# Reading the Interface: A Nanobody Against Spirochaetal MutS

The patch of target covered by this nanobody is both greasy and acidic. Along one helix, Leu38, Phe42 and Ala46 sit among Asp34, Asp41 and Asp45, with Lys49 near the end. A neighboring strand adds Glu24, Leu25 and Asp26, and loops bring in Glu23, His29, Phe30 and Leu51. The target is the DNA mismatch repair protein MutS from Spirochaetota, and the sequence used may be a single domain of it.

Every structure and every binding outcome described here was calculated; none was measured in a lab.

Target sequence: MRFSSSGRVRVDEPGVFRIEPGEELDLHHFSPRDAKNLVVDFIDDARAKGLARVRIVHGRGRSVLKSITLAALAAHPAVLSFHDDKANWGATIVHINIDK

Starting nanobody sequence: QVQLVESGGGLVQAGGSLTLSCVASGRTSGLSVMGWFRQAPGKEREFVAAIYLRVGVTNYADSVKGRFTISRDDAKNTVYLQMNSLKPEETAVYYCAAIGFGSRFNDPESYDYWGQGTQVTVSS

Co-folded model of the target and the binder:
């Protein structure tokens, strides 16, 4: 479990974090060419608003959207870690450094 | 809070054009998405177009692609909907809406702020 300077963390079960519907970005409706900019903007906005944990929906397997998403997350300075969503294998859970 | 005010609605002939405006006021700097929805008599409110304000990425309902364009003027806190080649079935009240945080642009329940709507009537 990670705590942010905002002091709020929700934990439903060990290793599982609840993500509210408004705390996710769904890339299925967009061109892959827009995906990087959408991901970067979403993480920056989440950080500015004190959200330490978000979900990005990109699709399972060898999707172009997943590849672009993971590359953008690996390069983003505010991203602490990311991993597959156990509840939705077409999504990634992202942990964000919200200390400023 | 954020207030949204639509303008530009009216009566237009089929095949004609109309531009809607939505002016946002209040604490607008935190908004992530602005969009347009419409509701025809006897129908549910449906998504028309949205723009991600910071990056300029847009999305459109399939029924309006190629005919409608959403754009923004950040200096005026205004979003526009240019509607070309209008059809009688596009007669509806058009609503401007905004999301404070989030990305579900086509789900009306994701929108935190709504305007009062502007009537568009397309005559045959």
């Amino acid at each position: 479990m990670r705590f942010s300077s905002s002091g709020r963390v929700r934990v439903d079960e060990p290793g599982v974090f609840r993500i509210e519907p408004g705390e996710e970005l769904d890339l299925h409706h967009f061109s892959p060419r827009d995906a990087k900019n959408l991901v970067v903007d979403f993480i920056d906005d989440a950080r500015a608003k004190g959200l330490a944990r978000v979900r990005i929906v990109h699709g399972r397997g060898r999707s172009v959207l997943k590849s672009i998403t993971l590359a953008a997350l690996a390069a983003h300075p505010a991203v602490l870690s990311f991993h597959d969503d156990k509840a939705n294998w077409g999504a990634t859970i992202v942990h964000i450094n919200i200390d400023k | 809070q954020v207030q949204l005010v639509e303008s530009g609605g009216g009566l237009v002939q089929a095949g004609g054009s109309l531009t809607l405006s939505c002016v946002a006021s209040g604490r607008t700097s935190g908004l992530s998405v602005m969009g347009w929805f419409r509701q025809a008599p006897g129908k549910e409110r449906e998504f028309v177009a949205a723009i991600y304000l910071r990056v300029g990425v847009t999305n459109y309902a399939d029924s309006v692609k190629g005919r409608f364009t959403i754009s923004r003027d950040d200096a005026k806190n205004t979003v526009y909907l240019q509607m070309n080649s209008l059809k009688p079935e596009e007669t509806a009240v058009y609503y401007c809406a905004a999301i404070g945080f989030g990305s579900r642009f086509n789900d009306p329940e994701s929108y935190d702020y709504w305007g009062q709507g502007t009537q568009v009537t397309v005559s045959s």

Residues are numbered sequentially along each chain, not by an antibody scheme. In the starting model, three binder loops met the target. Tyr52 and Val57 in CDR2 lay against target Phe30 and Leu38, while Arg54 formed salt bridges with Asp41 and Asp45. In CDR3, Phe101 packed among helix and loop residues, and Arg104 paired with Glu24. Each trial changed the running best, which was replaced only when a variant was predicted to bind better.

## Trial 1: Tyr52→Leu, Val57→His, Phe101→Tyr

Swapped into the running best, these three changes were predicted to impair binding to the target severely. The starting design stayed in place. Tyr52 had packed on target Phe30 and Leu38, Val57 on the same pair plus Asp34, and Phe101 on a broad group including Phe42, Ala46 and Leu51. None of the replacements could be placed reliably in the model. With all three made together, the loss can't be assigned to any one of them.

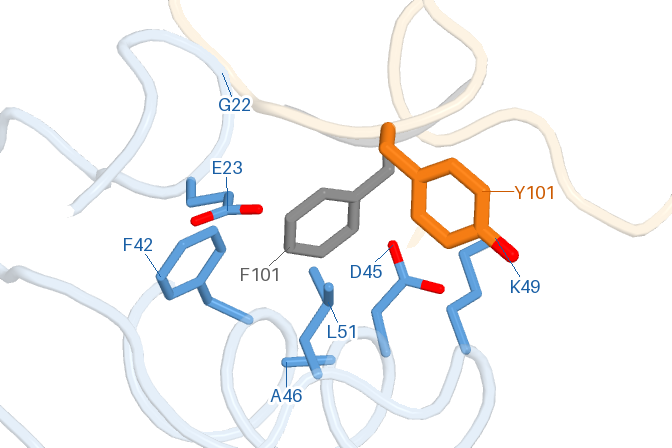
Binder change Phe101→Tyr near target residues Phe42, Asp45, Lys49 and Leu51, with the old side chain in gray, the new one in orange and the target's residues in blue. Each close-up shows one of several predicted models, with close polar atoms joined by dashes; the text follows the consensus of the predictions, so the two can differ.

## Trial 2: Tyr52→Leu

Incorporating this change was predicted to reduce affinity by a large margin, so the running best was kept. Tyr52 in CDR2 had rested on target Phe30 and Leu38, and the model gave no trustworthy position for leucine there. Leucine is greasy but has no aromatic ring, which may be what Phe30 and Leu38 missed. This change alone was enough for a large predicted loss, so it could account for much of the previous trial's result.

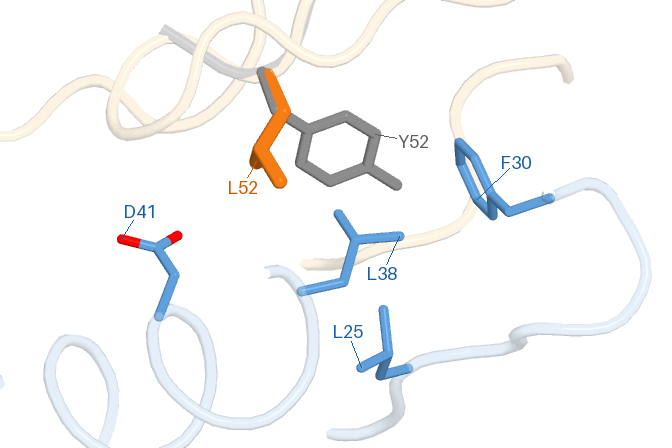
Binder change Tyr52→Leu near target residues Phe30, Leu38 and Asp41.

## Trial 3: Arg104→Met

With this change, the binder was likely on par with the running best, according to the prediction. It was not carried forward. Arg104 in CDR3 had made a salt bridge with target Glu24; methionine packed against the same residue without any charge pairing. One inference is that the salt bridge had added little net binding in this setting.

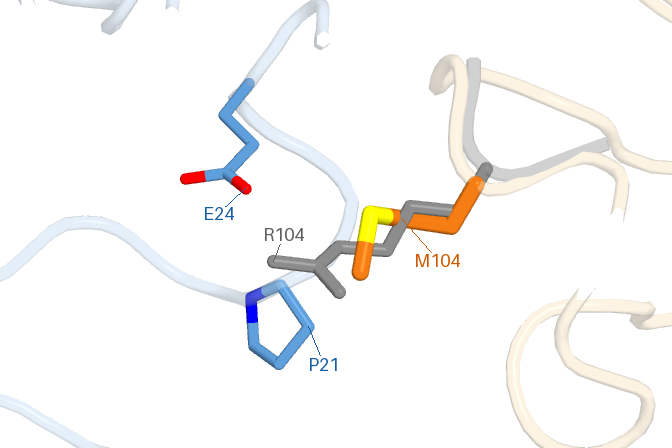
Binder change Arg104→Met near target residues Pro21 and Glu24.

## Trial 4: Ile99→Lys, Gly100→Leu, Gly102→Ser

Given these changes, the variant was expected to surpass the running best in binding the target, and it became the new running best. The three CDR3 residues themselves gained little. Lys99 had no steady contact, Leu100 kept the backbone hydrogen bond to target Lys49, and Ser102 only grazed Glu23, Glu24 and Phe42. Elsewhere, binder Ser32 gained hydrogen bonds to Asp45 and Lys49, while Phe101 lost packing on Phe42, Asp45 and Ala46. The contacts don't settle which change helped.

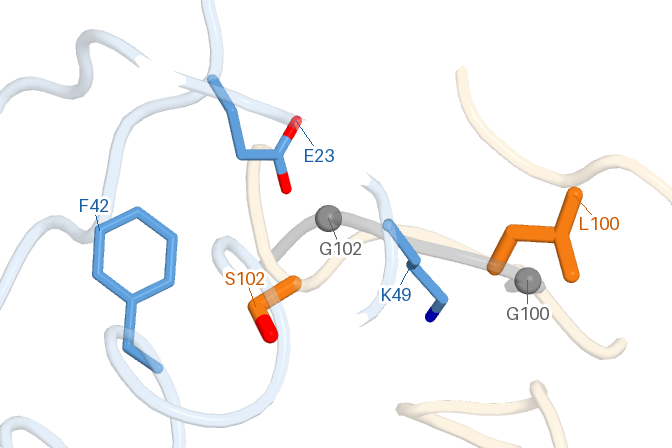
Binder changes Gly100→Leu and Gly102→Ser near target residues Glu23, Phe42 and Lys49.

## Trial 5: Phe101→Pro

If the binder was given this change, it would likely bind the target much worse, so the running best stood. Phe101, in the middle of CDR3, was packing on target Glu23, Lys49 and Leu51. Proline had no dependable placement in the model. It is smaller and lacks an aromatic ring, so it probably could not replace the surface that phenylalanine had offered.

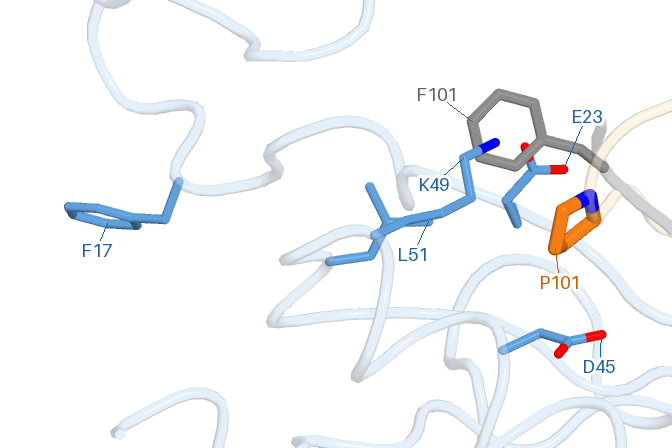
Binder change Phe101→Pro near target residues Glu23, Asp45, Lys49 and Leu51.

## Trial 6: Tyr52→His

According to the structural model, this change strongly decreased binding to the target, and it was dropped. Histidine still packed on target Leu38 and picked up a hydrogen bond to Asp41, but tyrosine's packing on Phe30 was gone. Nearby, binder Phe105 also lost its contact with His29. Histidine's ring is smaller and more polar than tyrosine's, and the new hydrogen bond apparently did not make up for the lost greasy contact.

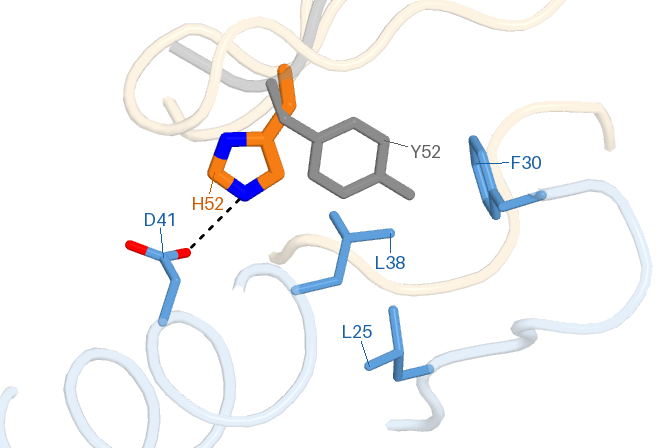
Binder change Tyr52→His near target residues Phe30, Leu38 and Asp41.

## Trial 7: Leu100→Pro

Swapped into the running best, this change was predicted to boost binding to the target, and it was carried forward. That came despite a visible cost: the backbone hydrogen bond from position 100 to target Lys49 disappeared, as did hydrogen bonds from binder Gly30 and Ser32. The binder shifted, and Phe101 gained packing on Leu25, Asp41 and Phe42. That fuller aromatic packing may have outweighed the lost polar contacts.

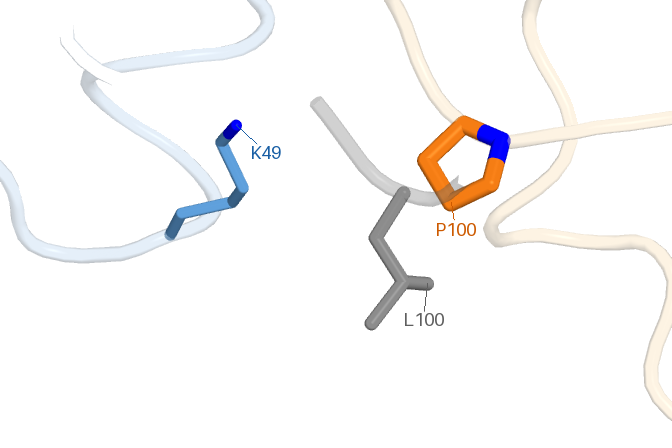
Binder change Leu100→Pro near target residue Lys49.

## Trial 8: Phe101→Leu

Incorporating this change was predicted to reduce affinity sharply, leaving the running best as it was. Phe101 now packed on target Leu25, Asp41, Phe42 and Asp45. Leucine reached Glu23, Asp45 and Leu51 instead, in a shifted pose. Binder Ser103 also lost its contacts with Asp26, while Ser32, Asn59 and Pro100 gained hydrogen bonds. Those gains evidently did not compensate in the prediction, perhaps because leucine offers less surface and no aromatic ring.

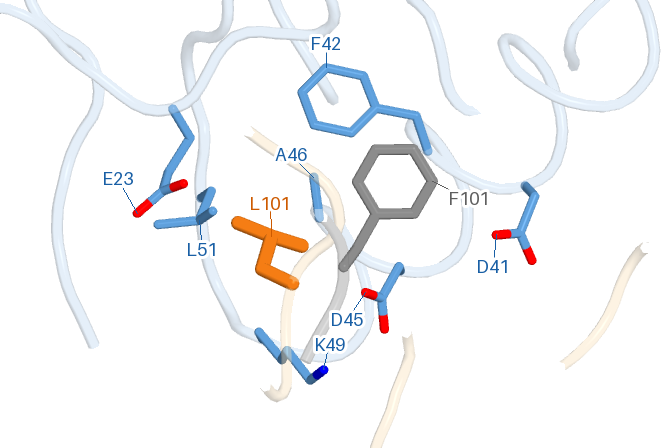
Binder change Phe101→Leu near target residues Glu23, Asp41, Phe42, Asp45 and Leu51.

## Trial 9: Phe101→Trp

This variant was likely on par with the running best, by the model's reckoning, and was not adopted. Tryptophan kept the packing on target Leu25, Phe42 and Asp45, and it exchanged packing on Asp41 for a hydrogen bond to that residue. Both side chains are large and aromatic, which probably explains why one could stand in for the other.

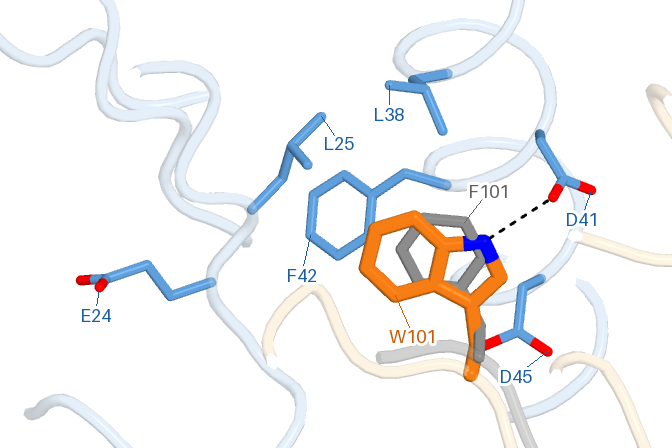
Binder change Phe101→Trp near target residues Leu25, Asp41, Phe42 and Asp45.

## Trial 10: Val57→Asn

Given this change, the variant was expected to fall far short of the running best in binding the target. The running best was retained. Val57 in CDR2 had packed on target Asp34 and Leu38, whereas asparagine had no reliable placement. The two side chains are similar in size, so the likely problem is polarity: asparagine is a poor partner for greasy Leu38.

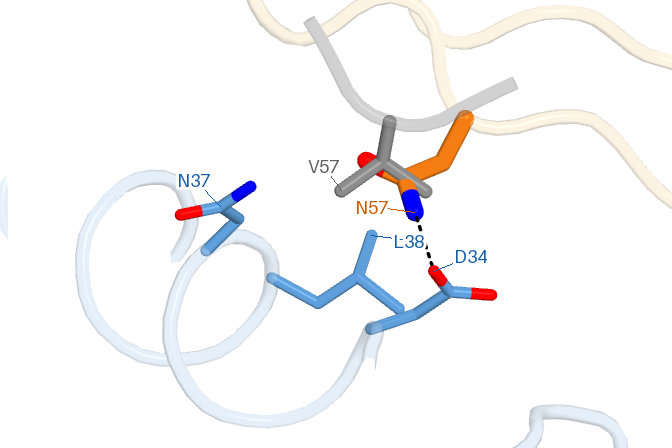
Binder change Val57→Asn near target residues Asp34, Asn37 and Leu38.

## Trial 11: Val57→Ile, Lys99→Ile, Ser102→Gly

If the binder was given these changes, it would likely bind the target worse, so they were not kept. Ile57 held the contacts with target Asp34 and Leu38 and added Phe30. Position 99 still touched nothing steadily, and Gly102 made only slight contact with Gly22 and Phe42. The pose moved, and Phe101 lost Leu25 and Asp41. Two of the changes restored residues from the starting design, but with three made at once, the blame can't be divided.

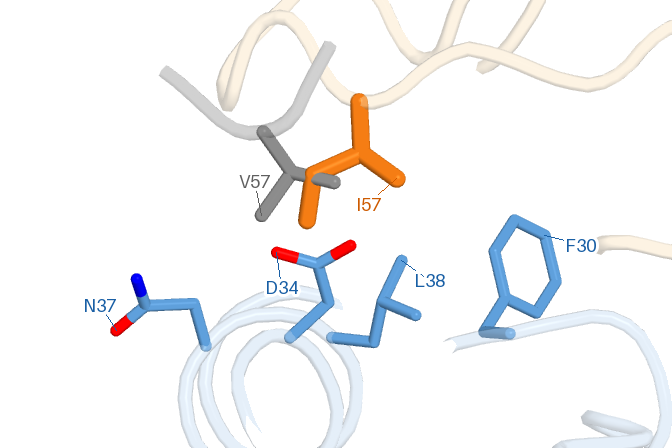
Binder change Val57→Ile near target residues Phe30, Asp34, Asn37 and Leu38.

## Trial 12: Asn59→Gln

According to the structural model, this change left binding to the target essentially unaffected, and the running best remained. Asn59, at the end of CDR2, had packed on target Phe30. Glutamine did the same and added a side-chain hydrogen bond to the backbone of His29. The two residues carry the same amide group, so their similar predicted binding is unsurprising, though the extra bond brought no clear benefit.

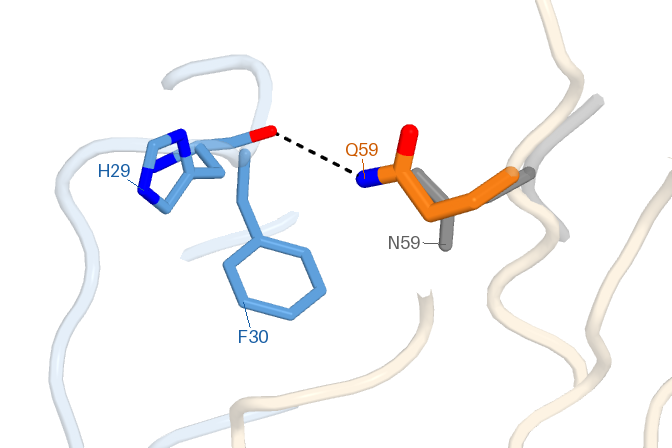
Binder change Asn59→Gln near target residues His29 and Phe30.

## Trial 13: Phe101→Met

Swapped into the running best, this change was predicted to impair binding to the target badly, and it went no further. Methionine still packed on target Phe42 and Asp45 and added Glu23 and Ala46, but contacts with Leu25 and Asp41 were lost. The pose shifted, costing binder Ser103 its contacts with Asp26. Methionine is long and greasy but not aromatic, a plausible reason for its shortfall.

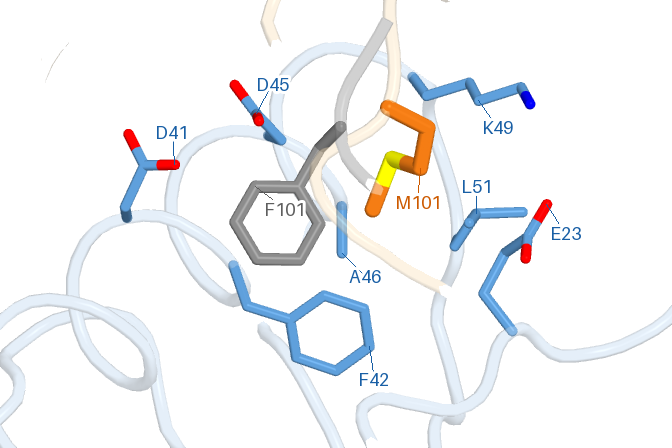
Binder change Phe101→Met near target residues Glu23, Asp41, Phe42, Asp45 and Ala46.

## Trial 14: Tyr52→Arg, Phe101→His, Phe105→Leu

Incorporating these changes was predicted to reduce affinity greatly, and the running best held. All three removed a large aromatic side chain or traded it for a smaller ring. Tyr52 had packed on target Phe30 and Leu38, Phe101 on Leu25, Asp41, Phe42 and Asp45, and Phe105 on His29 and Phe30. No replacement settled into a credible position. Their separate effects remain unknown.

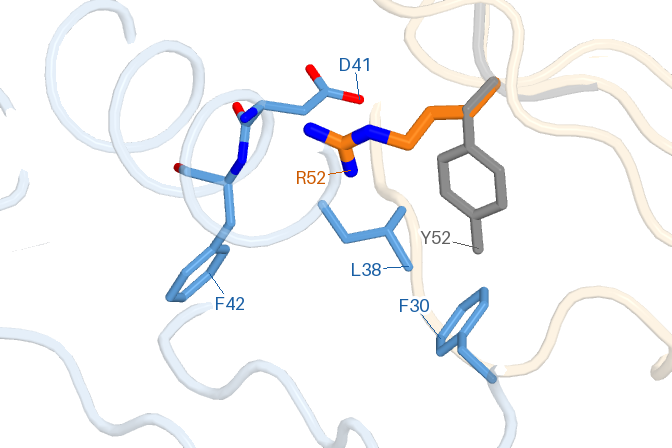
Binder change Tyr52→Arg near target residues Phe30, Leu38, Asp41 and Phe42.

## Trial 15: Arg104→Ser

The binder with this change was likely tighter than the running best, in the model's estimate, and it became the new running best. Arg104 no longer had a steady partner on the target. Serine formed side-chain hydrogen bonds to the backbone of Glu24 and Asp26, along with a backbone-to-backbone hydrogen bond with Glu24. A small polar side chain may simply suit this strand better. The pose also shifted: Tyr52 gained Leu25, while Phe101 lost Leu25 and Asp41.

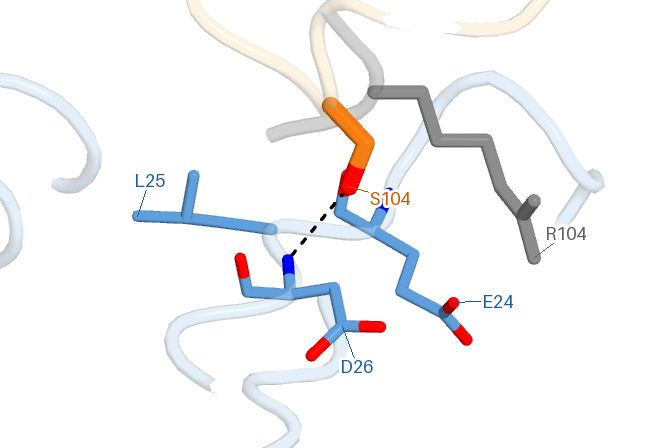
Binder change Arg104→Ser near target residues Glu24, Leu25 and Asp26.

## Trial 16: Asn59→Trp

Given this change, the variant was expected to fall well short of the running best in binding the target, so it was set aside. Asn59 had been packing on target Phe30 while its side chain hydrogen-bonded to the backbone of His29. Tryptophan found no convincing position. Its bulk is the likely difficulty, since it is far larger than asparagine.

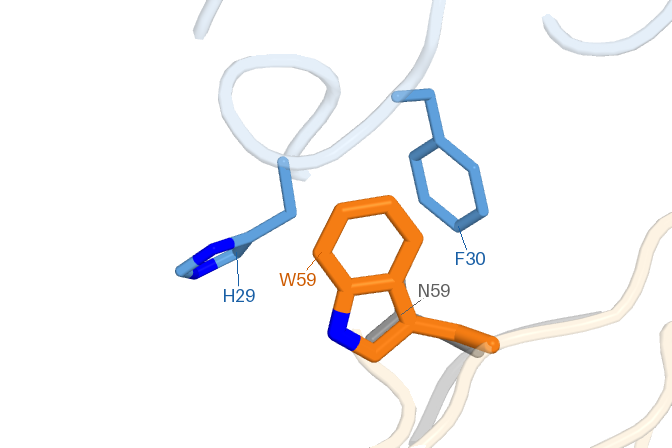
Binder change Asn59→Trp near target residues His29 and Phe30.

## Trial 17: Ser32→Val, Thr58→Ile, Ser103→Asp

If the binder was given these changes, it would likely bind the target far worse, and the running best was unchanged. Val32 lost serine's hydrogen bond to target Asp45, Ile58 touched Phe30 as lightly as threonine had, and Asp103 lost a hydrogen bond to the backbone of Gly22. Phe101 also lost Phe42 and Asp45. An added negative charge near Glu24 could have hurt, but the trial doesn't separate the three changes.

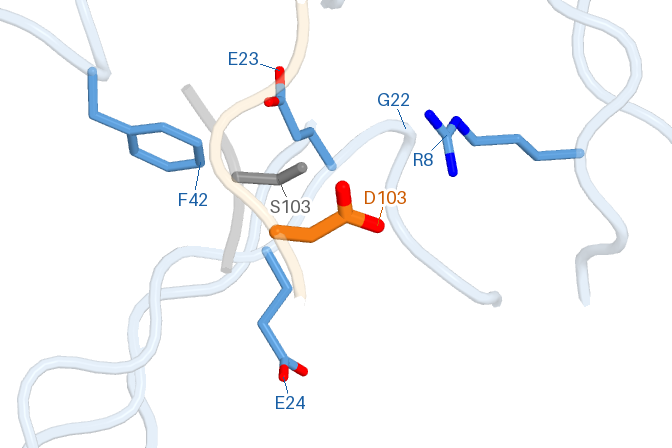
Binder change Ser103→Asp near target residues Arg8, Gly22, Glu23 and Glu24.

## The final design

The variant from trial 15 finished as the overall best. It carries Ile99→Lys, Gly100→Pro, Gly102→Ser and Arg104→Ser relative to the start, and its predicted binding is far better.

Final nanobody sequence: QVQLVESGGGLVQAGGSLTLSCVASGRTSGLSVMGWFRQAPGKEREFVAAIYLRVGVTNYADSVKGRFTISRDDAKNTVYLQMNSLKPEETAVYYCAAKPFSSSFNDPESYDYWGQGTQVTVSS

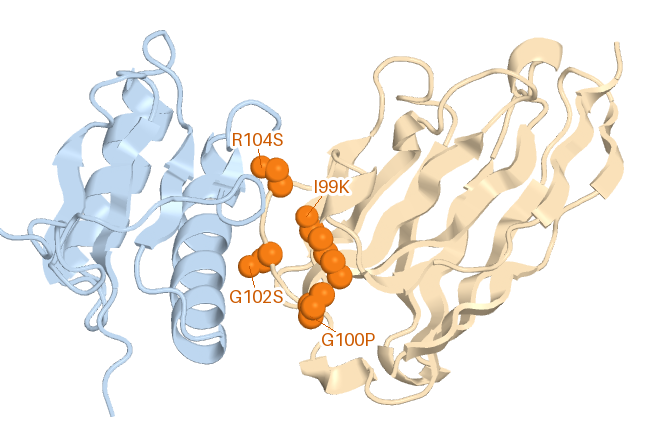
The whole final complex, with the target in pale blue, the binder in pale orange and the side chains that differ from the start as orange spheres.

## What this target wants from a binder

The predictions favor large aromatic side chains at two binder positions. At 101, phenylalanine and tryptophan were predicted to be equivalent, while leucine, methionine and proline each fell far behind. At 52, tyrosine is the one to keep: leucine and histidine each brought a large predicted loss. Phe105 also packs on target His29 and Phe30, but it was never tested alone.

Position 57 appears to need a compact, greasy residue against Leu38. Valine served well and asparagine did not; isoleucine kept the contacts but was tried only alongside other changes. Position 59 favors a modest amide, either asparagine or glutamine, over bulky tryptophan.

Along the Glu24 to Asp26 strand, serine at 104 was favored over arginine, whose charge pairing with Glu24 had proved replaceable by methionine. Proline was favored over leucine at 100. The value of Lys99 and Ser102 is less certain, because they arrived together with another change. Serines 32 and 103 make hydrogen bonds in the final model, but their replacements were tested only as a group.

Arg54 was never varied, yet its salt bridges with Asp41 and Asp45 suit this acidic helix and look worth keeping. The predictions advise against trimming the aromatic residues at 52 and 101, placing a polar side chain at 57 or forcing bulk into 59. Adding negative charge near the target's acidic residues also seems unwise, though that rests on chemistry more than on an isolated test.